# Substitutions in a minibinder against a GNAT family N-acetyltransferase

The target was a GNAT family N-acetyltransferase from Actinomycetes.

Target sequence: MEPVEINAGTWYLRALRADDRVDDRPALADLGEHRADYVSALAAQWDSDALYSWAVCEPTTGELLAEVTLDPATRTVTTRARPGHEQAGQTGADAVQRFAAAMLG

Starting binder sequence: DENRETLLTIIAYLVQAKRRGRTSFFDKLFDRFLDKAKEYGFSEEEVRELFKEAKENYDSEEEKFIVEEIQDEVLEEL

Predicted structure:
Amino acid sequence: MEPVEINAGTWYLRALRADDRVDDRPALADLGEHRADYVSALAAQWDSDALYSWAVCEPTTGELLAEVTLDPATRTVTTRARPGHEQAGQTGADAVQRFAAAMLG
Amino acid sequence: DENRETLLTIIAYLVQAKRRGRTSFFDKLFDRFLDKAKEYGFSEEEVRELFKEAKENYDSEEEKFIVEEIQDEVLEEL
């Protein structure tokens, strides 16, 4: 499916990007994710409904603070937060769980 | 209750889909809303109250109009 954006109170959730205007790869490296094709692989997984993924973003800067993923087959939600941003990660994960309950359950 | 929260969440994504012109996603969500409202046994009056609550969540006149438009479409199909 096309990526869905989620508002989670203070936080904004969007698809991960690696383009001239927004590049999430430096923040992903902070999470230990270094594969050059990671963001394009996530986009393909959105399109195939194999895995959904969001950047939990600081609304002022647009910077990725945490990554949240959802496996739509199992409804498993996983989060990875940059150091000091665990609350943003958890708030984002809670929002994705509500999305999954409404849309998949 | 949980059923009510599910329907309100679907309404929120219906508004987003319509505002962004995501017609295929909107149609899928629309069918899901009708199926869930039927499954949960929501009356026409209860559906009207859901849309009234959903409308109160928006300050924008454009979004309020979108909520009303979706409500009219849903009630036509109930």

All structures here were computed, so every effect on binding is a prediction, not a measurement.

## The binder's first two helices and their connecting loop

The first step put lysine in place of Thr9 and leucine in place of Ile10, in binder helix 1. The starting design, the parent until something bettered it, could not be placed reliably on the target, so its residues had no assignable contacts. The pair was predicted to be damaging. The variant also lacked a dependable position, leaving the cause unknown.

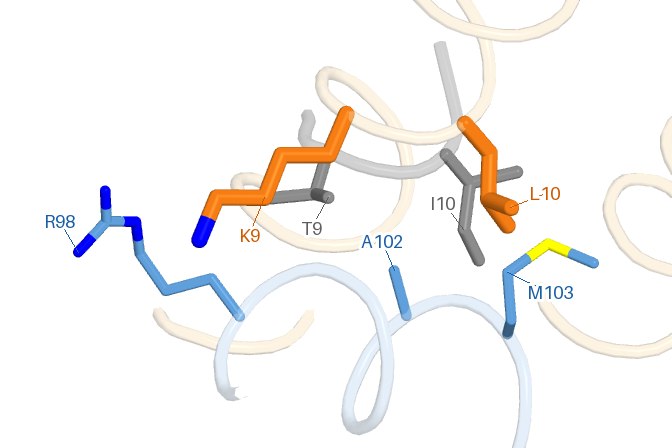
Lysine for Thr9 and leucine for Ile10 with target Arg98, Ala102 and Met103; old side chains are gray, new ones orange and target residues blue. Each close-up shows one of several predicted models, with close polar atoms joined by dashes; the discussion ignores those that don't recur across predictions.

Step 2 tried tryptophan in place of Phe25 and lysine in place of Arg32, both in helix 2. These substitutions were expected to reduce affinity. One enlarged an aromatic ring and the other kept a positive charge, but no clear binding mode emerged to explain the result.

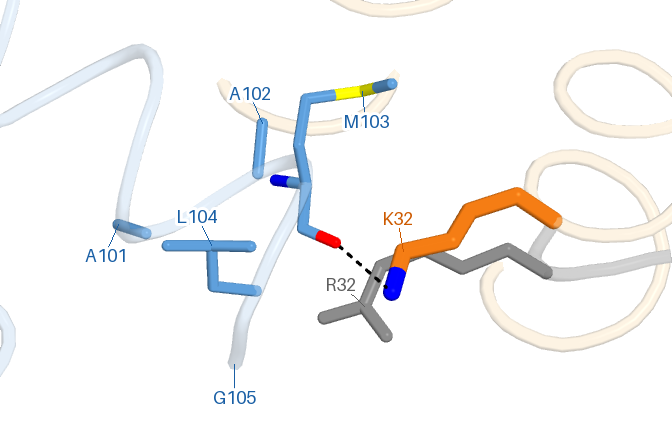
Lysine for Arg32, with target residues Ala101 to Gly105.

Valine in place of Gln16, in helix 1, came next, together with proline in place of Arg32. The modelled interface deteriorated. Contacts remained undefined, although proline, lacking a backbone amide hydrogen, may have disturbed helix 2.

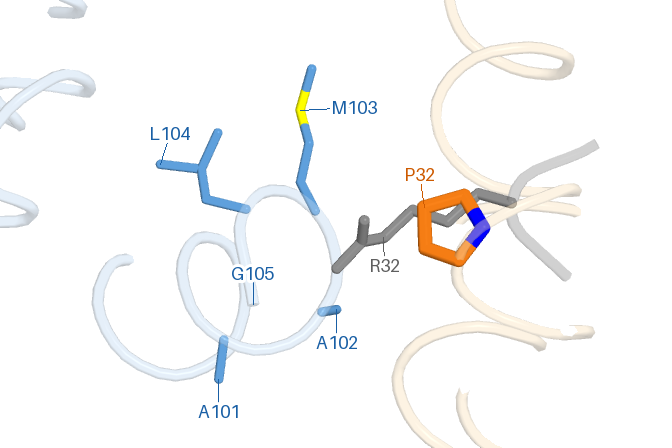
Proline for Arg32, with target residues Ala101 to Gly105.

Step 4 put phenylalanine in place of Leu29 and isoleucine in place of Arg32. This was predicted to be damaging. Making helix 2 more hydrophobic did not settle the binder on the target, and the two effects could not be separated.

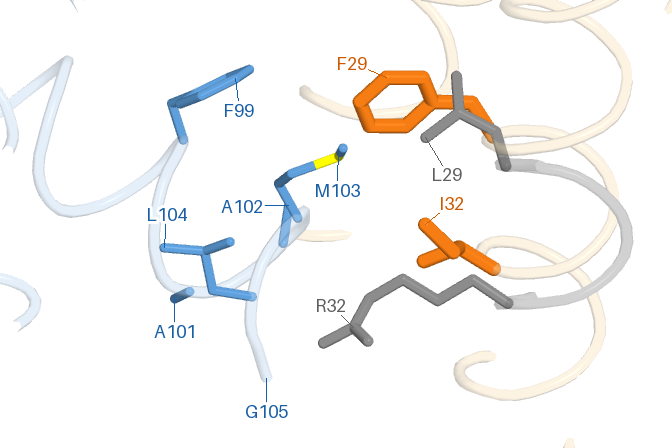
Phenylalanine for Leu29 and isoleucine for Arg32, with target Phe99 and Ala101 to Gly105.

Histidine in place of Gln16 was tested alone in step 5. It was expected to reduce affinity. A flexible amide had become a ring, but without a trustworthy complex the loss could not be traced to any contact.

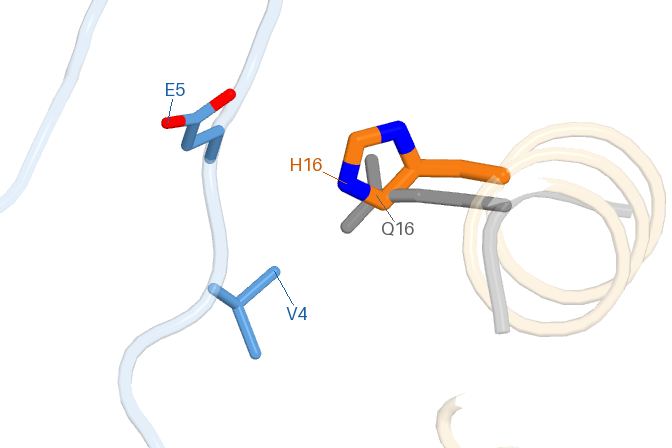
Histidine for Gln16, with target Val4 and Glu5.

Step 6 introduced tyrosine in place of Arg20, late in helix 1. The exchange of a charged side chain for an aromatic one was predicted to be tolerated, with no real gain. Placement stayed uncertain, and the parent was kept.

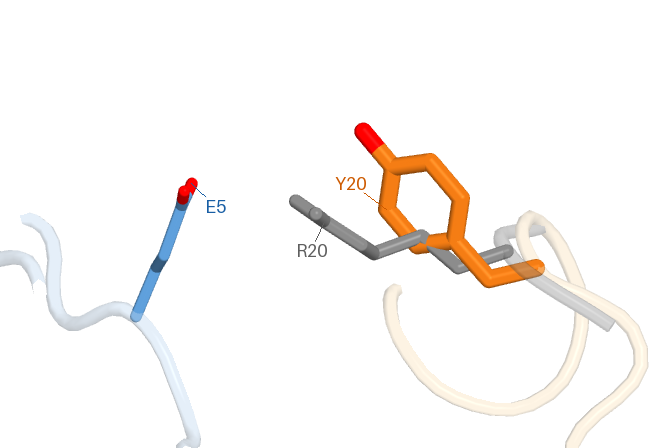
Tyrosine for Arg20, with target Glu5.

Step 7 combined serine in place of Arg20 with phenylalanine in place of Arg22, in the adjoining loop. The modelled interface deteriorated. Removing two positive charges might have lessened attraction to the acidic target, though no reliable structure supported that inference.

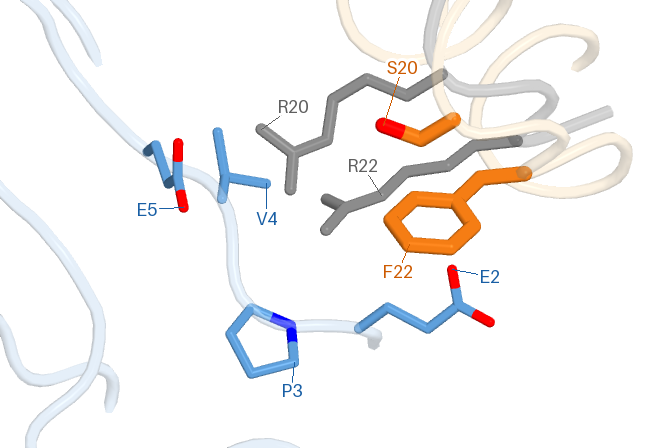
Serine for Arg20 and phenylalanine for Arg22, with target residues Glu2 to Glu5.

Lysine in place of Arg20, in step 8, conserved the charge. Expected affinity was about unchanged. The binding mode was still unresolved, and arginine stayed.

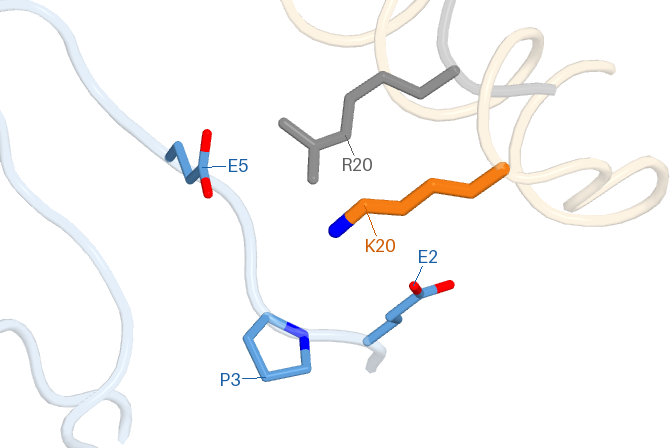
Lysine for Arg20, with target Glu2, Pro3 and Glu5.

Step 9 paired glutamate in place of Tyr13, in helix 1, with histidine in place of Arg32. The combination was predicted to be damaging. No contacts could be assigned, but both substitutions made the binder more negative, which may have been unfavorable against an acidic target.

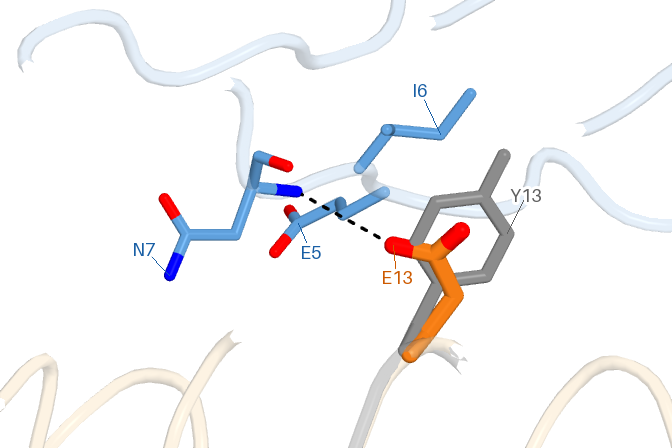
Glutamate for Tyr13, with the old binder laid onto the new pose, and target Glu5, Ile6 and Asn7.

Step 10 put serine in place of Ala12, adding a hydroxyl to helix 1. It was predicted to be advantageous, and the variant became the parent. The binder now took a defined position, yet Ser12 made no consistent contact with the target. Its effect was presumably indirect, and the contacts did not explain it.

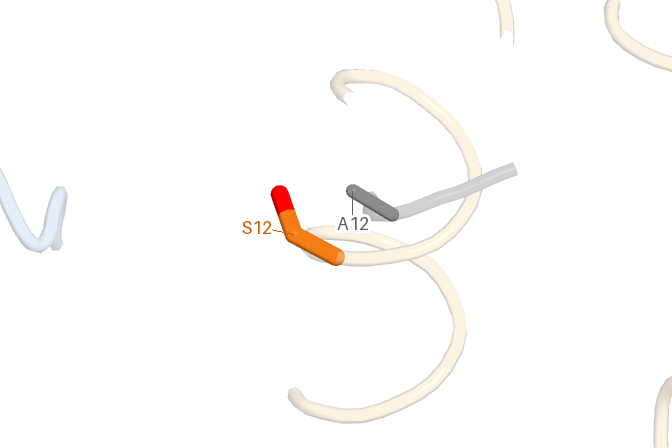
Serine for Ala12, with no target residue near enough to draw.

## Around target Val4 and Ala102

Step 11 tried isoleucine in place of Phe25, whose ring rested against target Val4. This was expected to reduce affinity greatly. The binder lost its defined position, suggesting that the shorter, β-branched isoleucine fitted poorly against Val4 or unsettled helix 2.

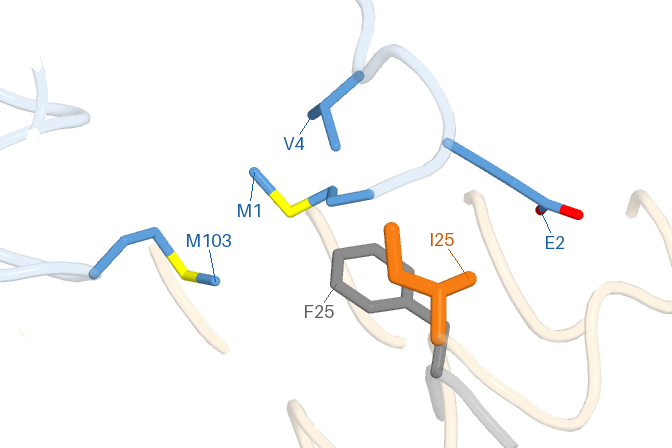
Isoleucine for Phe25, with target Met1, Glu2, Val4 and Met103.

In step 12, leucine went in place of Thr9, which lay against target Ala102. The substitution was predicted to be tolerated but brought no clear benefit, so it was not kept. Leucine reached target Arg98 as well as Ala102; apparently there was room for a larger side chain, but little reward for filling it.

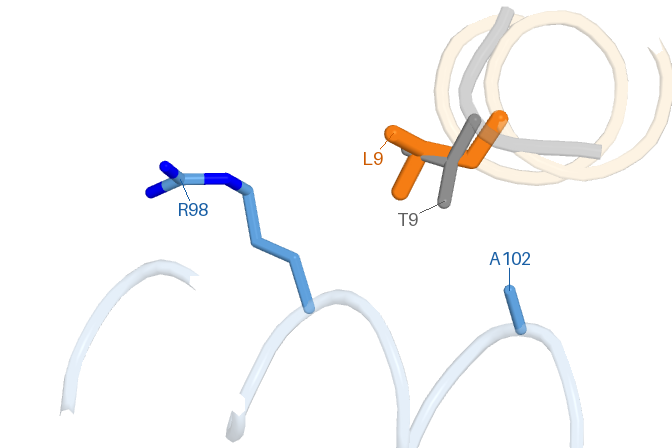
Leucine for Thr9, with target Arg98 and Ala102.

Step 13 introduced asparagine in place of Thr6, another helix 1 residue touching target Ala102. The modelled interface improved greatly, giving a new parent. Asn6 kept that contact and formed a hydrogen bond to target Arg98, while binder Phe25 gained contact with target Glu2. The amide reaches farther than threonine's hydroxyl, and its oxygen is a good acceptor for arginine, which plausibly contributed to the gain.

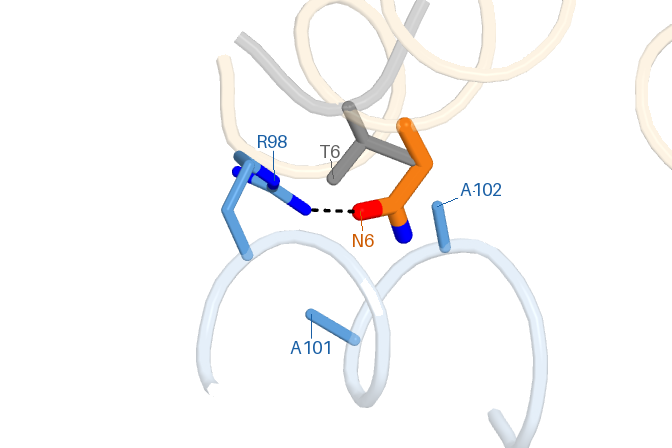
Asparagine for Thr6, with target Arg98, Ala101 and Ala102.

## The end of the target chain

Step 14 put isoleucine in place of Lys36, a helix 2 residue that hydrogen-bonded to the backbone of target Gly105. The change was predicted to be damaging. Ile36 only grazed target Ala102; binder Arg32 also lost its hydrogen bond to Gly105, and Phe25 its contact with target Glu2. Exposed backbone oxygens probably suited a long, positively charged donor better than a short hydrocarbon.

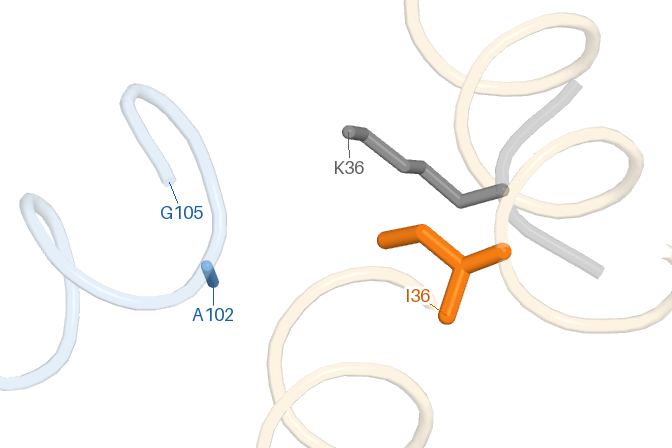
Isoleucine for Lys36, with target Ala102 and Gly105.

## The patch formed by target Val4, Phe99 and Met103

Step 15 combined glutamine in place of binder Glu2 with leucine in place of Tyr13. The glutamate had brushed target Arg98 and Ala101, whereas the tyrosine sat against target Val4, Phe99 and Met103. The pair was expected to enhance affinity and was carried forward. Gln2 only skimmed Ala101, and Leu13 kept all three hydrophobic partners. The gain came despite loss of the Asn6 hydrogen bond to Arg98 and of the contact between Phe25 and target Glu2. Leucine may have suited this nonpolar patch better than a bulky phenol, but neither substitution was tested alone.

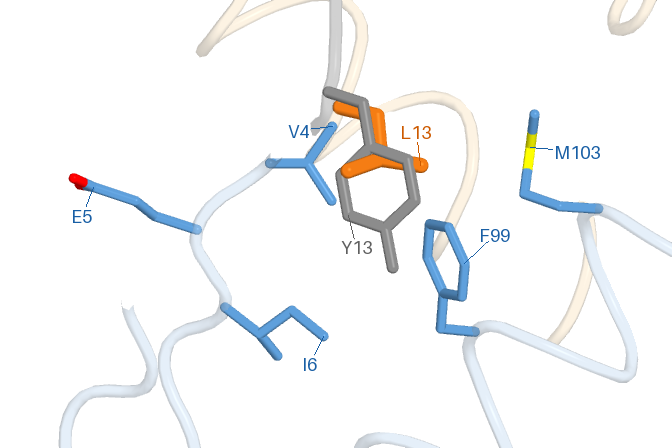
Leucine for Tyr13, with target Val4, Glu5, Ile6, Phe99 and Met103.

Step 16 put leucine in place of Ile10, which lightly touched target Ala102 and Met103, and phenylalanine in place of Leu13, on the hydrophobic patch. The modelled interface deteriorated sharply. Leu10 settled against Ala102, while Phe13 contacted target Val4, Ile6 and Phe99 but no longer Met103. Binder Phe25 picked up Met103, and both Gln16 and Arg20 lost their packing against target Glu5. The larger ring may have shifted helix 1, although Leu10 could also have been responsible.

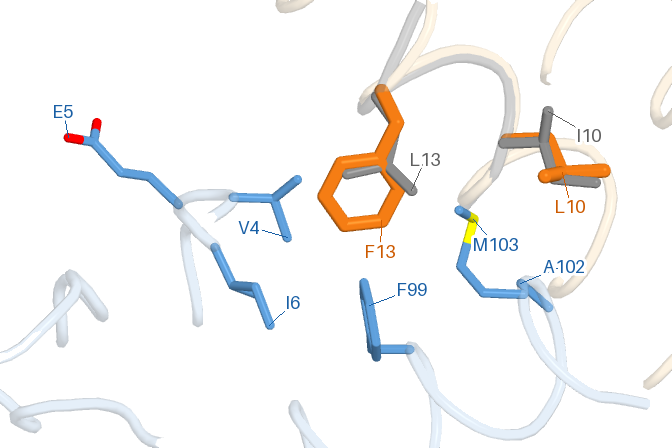
Leucine for Ile10 and phenylalanine for Leu13, with target Val4 to Ile6, Phe99, Ala102 and Met103.

Step 17 tested methionine in place of Leu14, a helix 1 residue with no persistent target contact. It was predicted to be tolerated, and the parent was retained. Methionine did not engage the target either, which probably explained why the exchange made little difference.

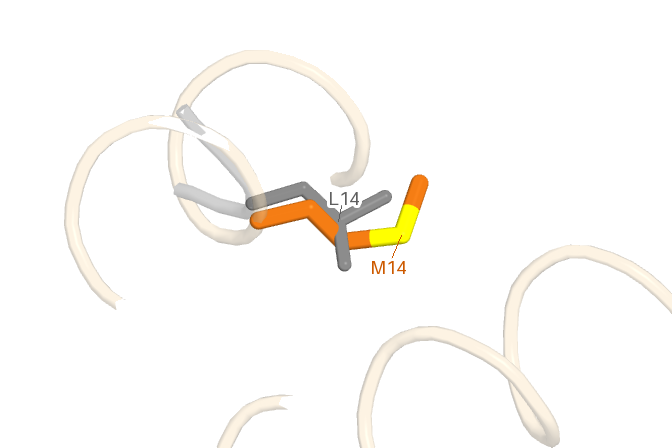
Methionine for Leu14, with no target residue near enough to draw.

Step 18 placed phenylalanine in place of Ile10, at the fringe of target Ala102 and Met103, and isoleucine in place of Leu13, on the patch. Together they were predicted to be severely damaging. Phe10 pressed against Ala102 and Met103, and Ile13 kept leucine's partners. Binder Arg20 gained a salt bridge to target Glu2 and a hydrogen bond to the backbone of target Pro3, while Arg32 bonded to the backbone of target Leu104. However, Asn6 and Thr9 lost their packing against Ala102, as did Arg20 against target Glu5. Bulk at position 10 may have levered helix 1 away, or β-branching at 13 may have altered the fit; the new polar contacts evidently did not compensate.

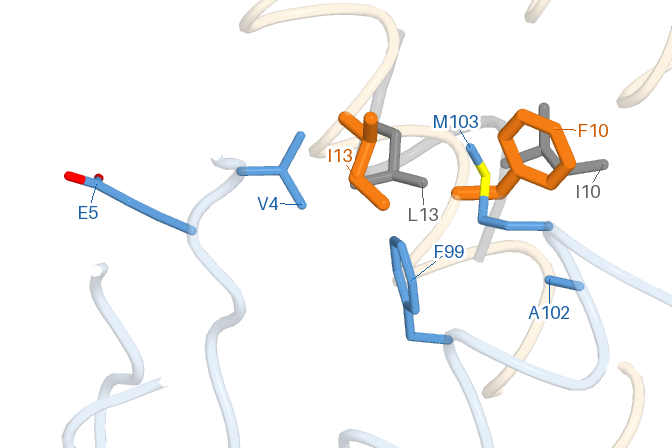
Phenylalanine for Ile10 and isoleucine for Leu13, with target Val4, Glu5, Phe99, Ala102 and Met103.

## The target's amino-terminal segment

Step 19 put threonine in place of Gln16 and leucine in place of Phe25. Gln16 had lain against target Glu5 and hydrogen-bonded to its backbone, and Phe25 had contacted target Met1 and Val4. The pair was predicted to be advantageous and was kept. Thr16 still touched Glu5, without the hydrogen bond, and Leu25 met target Glu2 and Val4. Binder Arg20 exchanged its salt bridge with Glu5 for packing and a hydrogen bond with target Tyr12. Thr9 reached target Arg98, while Arg32 lost its bond to the backbone of target Gly105. The smaller side chains may have let the binder sit more favorably, though the credit could not be divided between them.

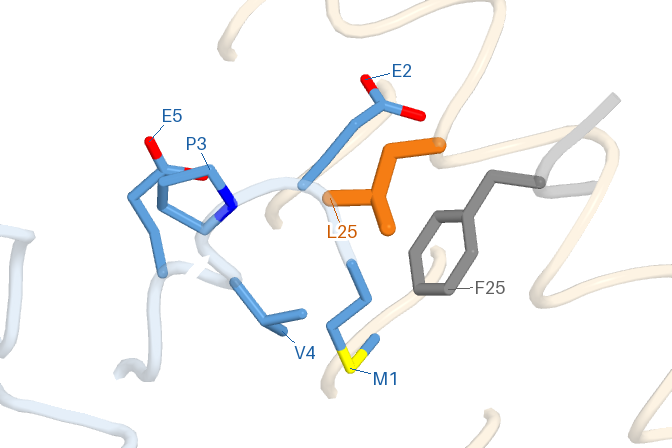
Leucine for Phe25, with target residues Met1 to Glu5.

## The interface as a whole

The best design came from step 19 and carried Gln2, Asn6, Ser12, Leu13, Thr16 and Leu25. Its interface was modelled with confidence, and its expected affinity was greatly enhanced over the start.

Final binder sequence: DQNRENLLTIISLLVTAKRRGRTSLFDKLFDRFLDKAKEYGFSEEEVRELFKEAKENYDSEEEKFIVEEIQDEVLEEL

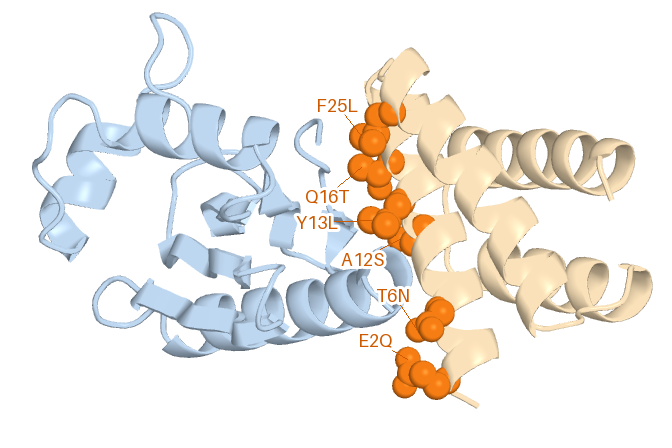
The final complex, with the target pale blue, the binder pale orange and side chains that differ from the start as orange spheres.

The predictions favored a nonpolar center with polar edges. At the center, binder Leu13 covered target Val4, Phe99 and Met103, flanked by Leu25 against Val4 and Leu29 against Met103. Along the target helix, binder Asn6 and Thr9 rested on Ala102. Asparagine at 6 gave a large predicted gain alone, although its hydrogen bond did not persist, and position 9 accepted either threonine or leucine. Serine was favored at binder position 12 without a steady contact.

At one edge, the models placed positive charges and hydrogen-bond donors against the target's acidic amino terminus. Binder Arg22 formed salt bridges with target Glu2 and Glu5 and bonded to the Pro3 backbone, while Ser24 and Lys28 engaged the same Glu2. Binder Thr16 and Arg20 lay against Glu5, with Arg20 also bonding to target Tyr12. At the other edge, long basic side chains met the target backbone: Arg32 at Ala102 and Met103, and Lys36 at Gly105.

The predictions disfavored isoleucine at binder positions 25 and 36, and histidine at 16. They also argued against replacing Ile10, Arg22 or Arg32, and against glutamate, phenylalanine or isoleucine at 13, although those cautions rested only on paired substitutions.